# A minibinder against diphosphoinositol-polyphosphate diphosphatase

The starting design is a largely helical, 93-residue minibinder that lies across the β-strands of its target, diphosphoinositol-polyphosphate diphosphatase. All structures here are modeled, and every statement about binding is a prediction drawn from them, not a measurement.

Target sequence: MVKEKPNSIRTYDKDGFRRRAACLCFRDQKEDELLLVTSSKDREKWVVPGGGMEPTEESHTTAEREALEEAGVRGTLGRYLGMFENKEKKHRTWLYVFIVTELLDDWEDKKSMGEWWTLAGRNALMCTGVIGSISPTQSIIN

Starting binder sequence: MSLKTFIRKNPGPFAEFLERIAEAETPEDIAAAFEAAKEKHPDAYEFLAEELKSDDDYPVILAFLIVAAGGRGDLLSKLDFRSDGSIVLRDEQ

The predicted pose of the binder on its target:
């Protein structure tokens, strides 16, 4: 479902690339369990929380705001991971580590579902959870 | 096919690919990992290539690549993942 946003002003660099930011939202400092959320455009697709930078907004502020709005999480902003361009789609995304410390029960896009994903070993484990609750993740053991 | 389903059906090819990503020291090593996947597991490679073309502004597979690389986003940010499936070094500005 597309959420209602009364102000959707987009920002662009001089070359027409849309300015965006996103978070890799990790369960803890080990950075081995990544939170993905269902897309507001397609509830069957899993995405990284993120979105457009608003006027005068710094990218790290956008990343934290989008984590709260799209995933219902608060946490500690971590290191900058890099800027990623998509030249065909004309997007620039500034990406940050984000360590989740709080899961909220009520947030802007509360119809999204969240899951913790892991790359331990040679497999990603799926854990089932709704936004606002975290199910345990099983590590792949050789 | 969803990414979940792909991973569950292709655990060996996906694990091999992520191990090469984890061992990468240069952006060229990342590109080589994709070429190896294309050669050894062309069906799995086709799925990965489609995920990188996702309409989402930041594809989930790219996030997994950064995690597999130990959070070394700088290796991945130096690559241009083109729509024809080729992977080249991005021009620095």
């Amino acid at each position: 479902m597309v959420k209602e946003k009364p102000n959707s002003i987009r920002t662009y660099d001089k070359d027409g690339f849309r300015r965006r930011a996103a978070c890799l939202c990790f369960r803890d400092q080990k950075e081995d369990e990544l939170l993905l959320v269902t897309s507001s455009k397609d509830r069957e697709k899993w995405v990284v929380p993120g979105g457009g930078m608003e006027p005068t907004e710094e990218s790290h502020t956008t990343a934290e705001r989008e984590a709260l709005e799209e995933a219902g999480v608060r946490g500690t902003l971590g290191r900058y991971l890099g800027m990623f361009e998509n030249k065909e789609k004309k997007h620039r995304t500034w990406l940050y580590v984000f360590i989740v410390t709080e899961l909220l029960d009520d947030w802007e896009d509360k119809k999204s579902m969240g899951e913790w994903w892991t790359l331990a070993g040679r497999n990603a484990l799926m854990c089932t959870g709704v936004i606002g609750s975290i199910s345990p993740t099983q590590s792949i053991i050789n | 096919m969803s990414l979940k389903t792909f991973i569950r059906k292709n655990p060996g090819p996906f694990a091999e690919f992520l191990e090469r990503i984890a061992e990468a020291e240069t952006p060229e090593d990342i590109a080589a990992a994709f070429e190896a996947a294309k050669e050894k597991h062309p069906d799995a490679y086709e799925f990965l290539a489609e995920e990188l073309k996702s309409d989402d502004d930041y594809p989930v597979i790219l996030a997994f690549l950064i995690v597999a690389a130990g959070g070394r986003g700088d290796l991945l940010s130096k690559l241009d993942f083109r729509s024809d499936g080729s992977i080249v070094l991005r021009d620095e500005q």

The binder's fifth helix sets V60, L62, F64, I66 and V67 against a hydrophobic target surface that includes L24, L34, L36, F84, W117 and L119. In the preceding loop, binder Y58 rests among target V48, F84, T93 and L95, while binder D57 forms a salt bridge with target R20. The binder's first two helices cover a flank around target W117 and R122, and its sixth reaches target F84.

## The central helix and its surroundings

A63L with D74T, applied to the starting design, yields a far looser predicted binder. Originally, binder A63 lightly contacts target L24, L34 and V48, and binder D74 grazes target L81. The candidate cannot be placed reliably on the target. Leucine may overfill the space beneath the helix, although its effect cannot be separated from that of D74T.

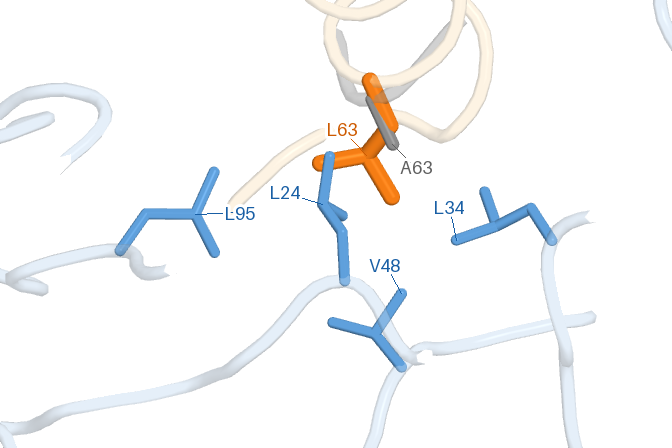
A63L beside target L24, L34, V48 and L95, with the old side chain gray, the new one orange and target residues blue. In every panel, a dashed line is a polar contact in that particular model; a bond that most other predictions lack is treated as absent in the text.

D57E with V60A is a probable wash, so the starting design remains the running best. Binder D57 engages target R20 and H91, whereas the longer glutamate lies against target V47 and hydrogen-bonds to target S39. At binder position 60, alanine keeps target L36 but exchanges V47 for W46, with which it shares a backbone hydrogen bond. Another forms between binder Y58 and target V48, and these gains may offset the lost salt bridge.

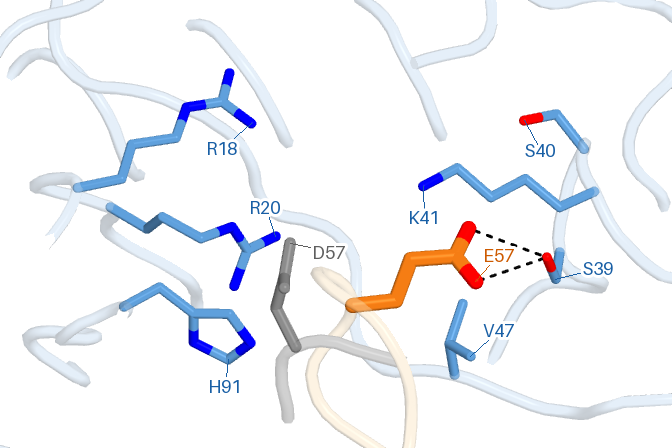
D57E among target R20, S39, V47 and H91.

As for A15L with A68I, the binder is predicted to end up binding far worse. Beforehand, binder A15 sits against target R122 and binder A68 just reaches target L119; afterward, no dependable arrangement emerges. Both replacements add bulk, which could crowd the interface or the binder's own helices.

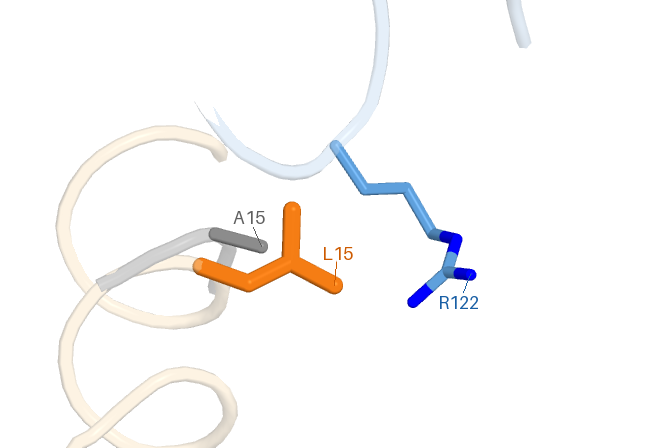
A15L next to target R122.

K53T with S77A yields a tighter predicted binder, which becomes the running best. Binder K53 has no lasting partner, while threonine brushes target N86, E88 and K89. Binder position 77 meets target F84 both before and after, and alanine plausibly suits that ring better than a polar serine does. Elsewhere, binder D74 gains a backbone hydrogen bond with target L81, and binder D57 leaves target R20 for V47. Neither replacement can be credited alone.

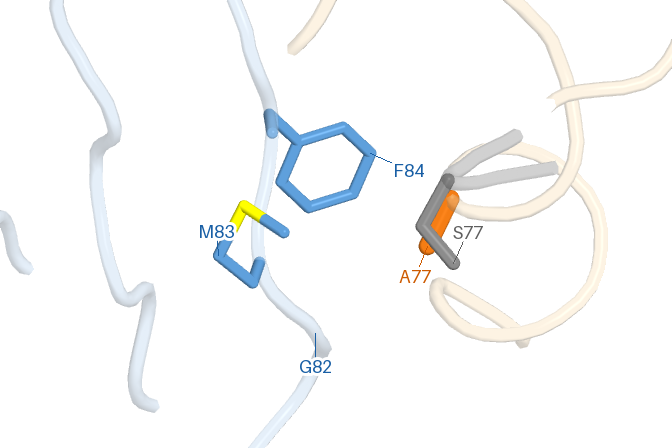
S77A beside target G82, M83 and F84.

E19D, on this new background, is a probable wash and is not retained. Binder E19 forms a salt bridge with target R122, which the shorter aspartate scarcely reaches. Binder S54 meanwhile gains a hydrogen bond to target N86, so the lost bridge is either compensated or worth little.

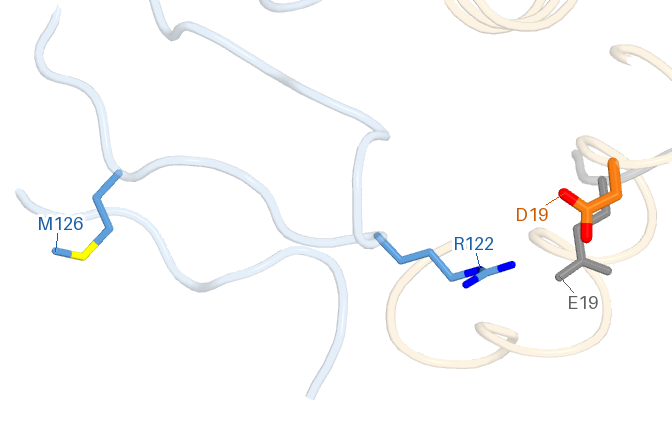
E19D near target R122 and M126.

## The hydrophobic face and the adjoining loop

With L52F and F64Y, the binder is expected to bind far worse. In the running best, binder L52 skims target N86, and binder F64 nestles among target L34, L36, W117 and L119. The candidate has no trustworthy placement. Burying a hydroxyl in that nonpolar patch may be costly, though the larger residue at position 52 could also contribute.

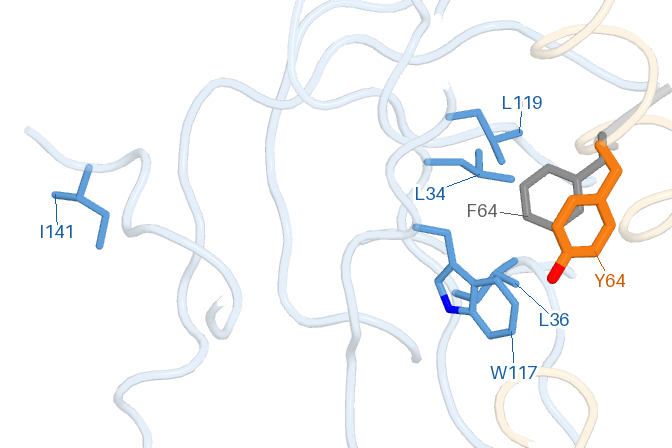
F64Y among target L34, L36, W117 and L119.

L62D with V67A yields a far looser binder in the model. Binder L62 makes slight contact with target F84, and binder V67 leans on target F26 and L119; once they are replaced, the binding geometry is uncertain. A charge beside an aromatic ring and a loss of hydrophobic bulk are both plausible causes.

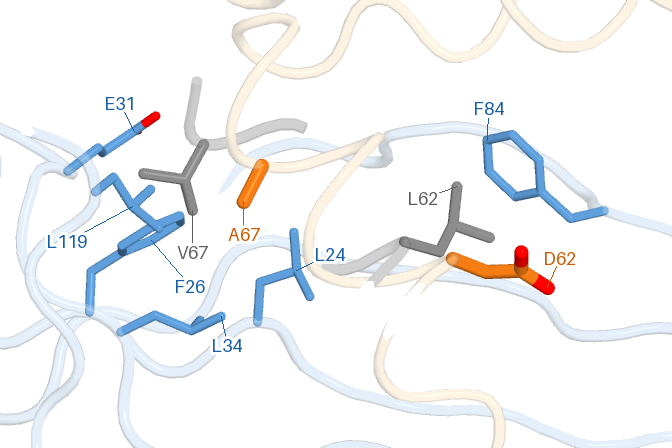
L62D and V67A with target L24, F26, F84 and L119.

S54T with D56W is a probable impairment, and a large one. Serine and threonine at binder position 54 both graze target K89. Binder D56 lies at the fringe of target R20, K41, K89 and H91, whereas tryptophan makes only glancing contact with target W46, N86 and K89. The binder shifts, and its D57, F64 and D80 lose contact with target V47, L119 and K87, respectively. A small acidic residue may fit this basic neighborhood better than a bulky ring.

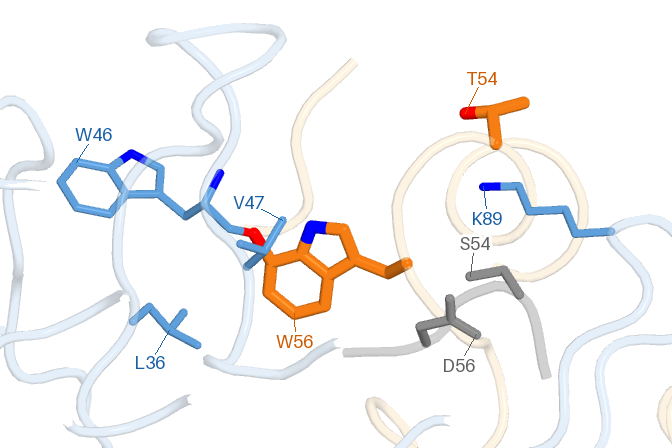
D56W and S54T near target L36, W46, V47 and K89, with the old binder laid onto the new pose.

As for F64Y with R90K, predicted binding ends up far worse. Tyrosine holds none of the contacts that binder F64 makes with the hydrophobic patch. Binder R90 rests against target E85, while lysine only brushes target M83, and binder D57 loses target V47. Two poor candidates now share F64Y, which casts suspicion on the hydroxyl without isolating it.

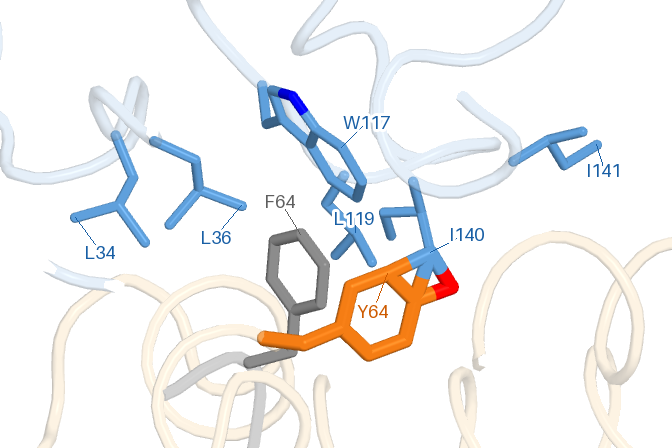
F64Y with target L34, L36, W117, L119 and I141.

D55V with F64Q yields a far looser predicted binder, for which no credible complex is found. Valine cannot reproduce the salt bridge from binder D55 to target K45, and glutamine offers a polar amide to the leucines and tryptophan that surround binder F64. Either change could account for the decline.

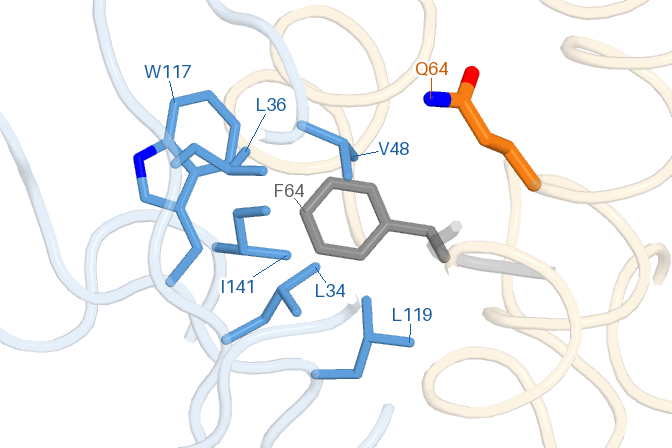
F64Q near target L34, L36, W117 and L119, with the variant laid onto the earlier design's pose.

Y58F with V60A is a probable improvement, and a large one; both are carried forward. Phenylalanine keeps tyrosine's contacts with target V48, F84, T93 and L95 and adds a backbone hydrogen bond with V48. Binder A60 again meets target L36 and W46 in place of L36 and V47. The binder repositions, with its L3 against target W117, its K4 against target W46 and its D57 bridging to target R20. Shedding a hydroxyl and some bulk may let the loop settle closer. V60A brought no net gain alongside D57E, which points toward Y58F or the combination.

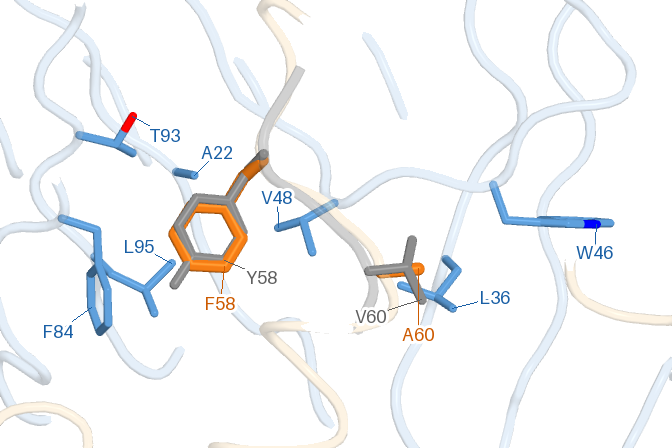
Y58F and V60A among target L36, W46, V48, F84, T93 and L95.

With F64L alone, the binder ends up binding better in the prediction, giving a new running best. Phenylalanine contacts target L34, L36, W117 and L119, whereas leucine retains only W117, so local contacts do not explain the gain. Farther away, binder D80 gains a hydrogen bond to the backbone of target K87, and binder R90 no longer sits near that lysine's like charge. Together with the tyrosine and glutamine candidates, this suggests that position 64 favors a nonpolar side chain but needs no ring.

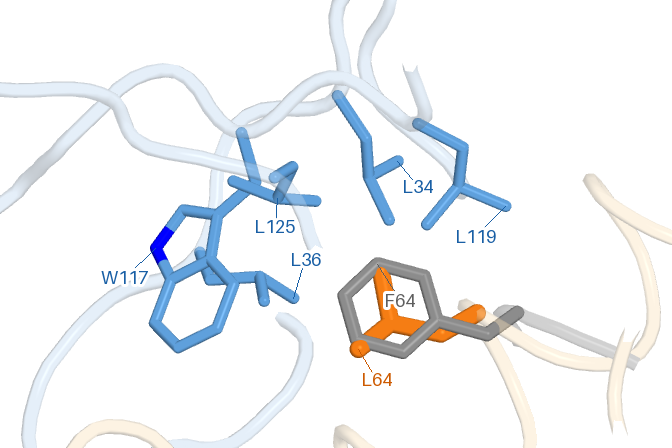
F64L beside target L34, L36, W117 and L119.

## The polar rim

T53F, applied to this binder, yields predicted binding equivalent to the running best and is not adopted. Binder T53 makes a backbone hydrogen bond to target K89, while phenylalanine instead lies along target N86, E88 and K89. Covering such polar residues with a ring probably earns little.

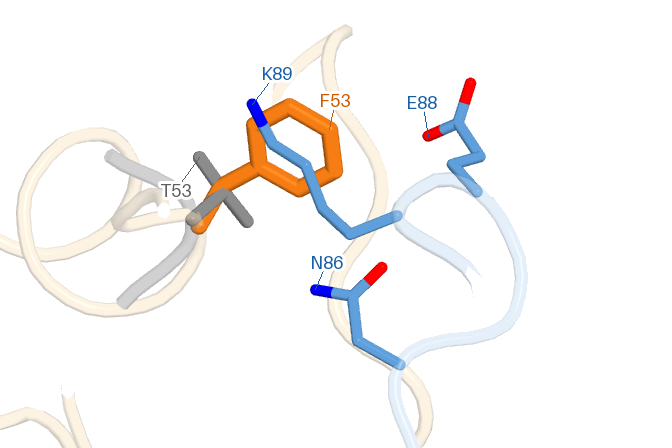
T53F alongside target N86, E88 and K89.

E19A is a probable wash, and glutamate stays. In this background, neither residue has a persistent target contact. As with E19D, the result suggests that pairing with target R122 is dispensable.

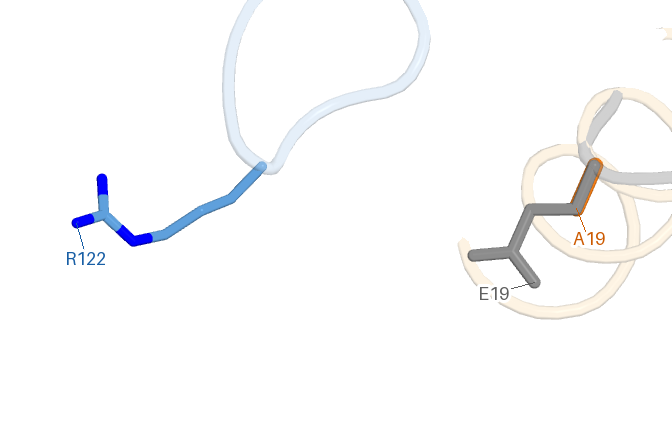
E19A near target R122.

As for R90Q, the binder is expected to bind about as well as before, and the running best is unchanged. Binder R90 now forms a salt bridge with target E85, while glutamine rests against target K87. Ion pairs at an interface's edge compete with water, which may explain why this one is easily exchanged.

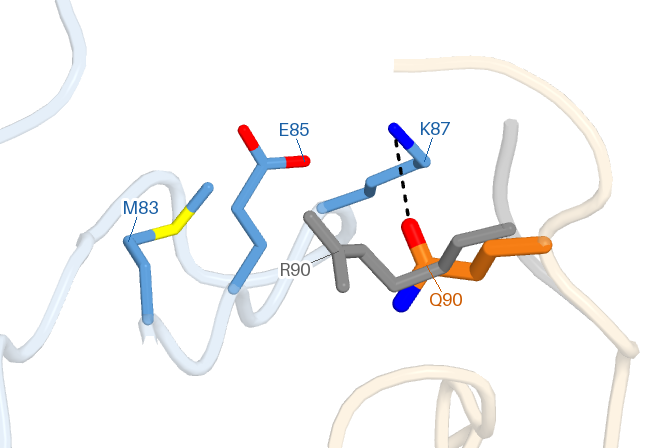
R90Q with target M83, E85 and K87.

## The flank and the loop pocket

E19Q with F58L yields a binder predicted to match the running best, so neither is kept. Unlike binder E19, glutamine just reaches target R122. Leucine preserves binder F58's contacts with target V48, T93 and L95, including the backbone hydrogen bond, but loses target F84. The bond from binder D80 to target K87 also disappears. New backbone hydrogen bonds, from binder D55 and D56 to target H91 and from binder A60 to target W46, may compensate.

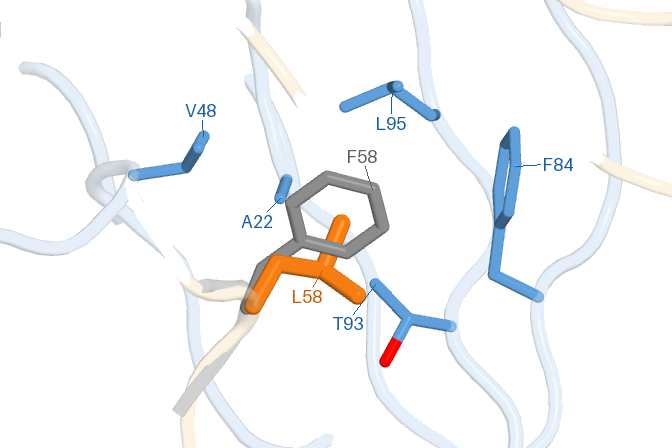
F58L among target A22, V48, F84, T93 and L95.

## The interface as a whole

The best design overall carries K53T, Y58F, V60A, F64L and S77A. Its interface is modeled with confidence, and it is predicted to bind far better than the starting design.

Final binder sequence: MSLKTFIRKNPGPFAEFLERIAEAETPEDIAAAFEAAKEKHPDAYEFLAEELTSDDDFPAILALLIVAAGGRGDLLAKLDFRSDGSIVLRDEQ

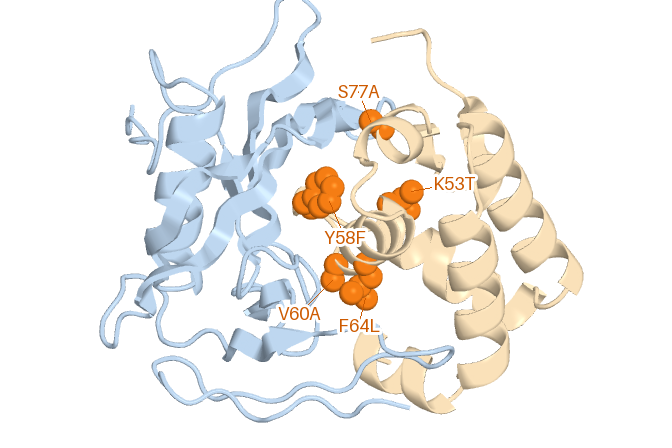
The final complex, with the target pale blue, the binder pale orange and side chains that differ from the start shown as orange spheres.

The predictions favor a nonpolar center without excess bulk. Binder position 58 suits phenylalanine, or apparently leucine, with its backbone bonded to target V48. Alanine serves at binder positions 60 and 77, although each arrived with another replacement, and leucine is preferred at 64, against target W117. Binder L62, I66 and V67 complete the cover over target L24, F26, F84 and L119. Around this center, the favored design keeps acidic D55 and D57 opposite target K45 and R20, while binder positions 19, 53 and 90 tolerate some variation.

The cautions are less certain because they all come from paired replacements. The predictions disfavor polar or charged side chains at binder positions 62 and 64, a smaller residue at 67, loss of the acid at 55, and added bulk at 15, 52, 56, 63 or 68.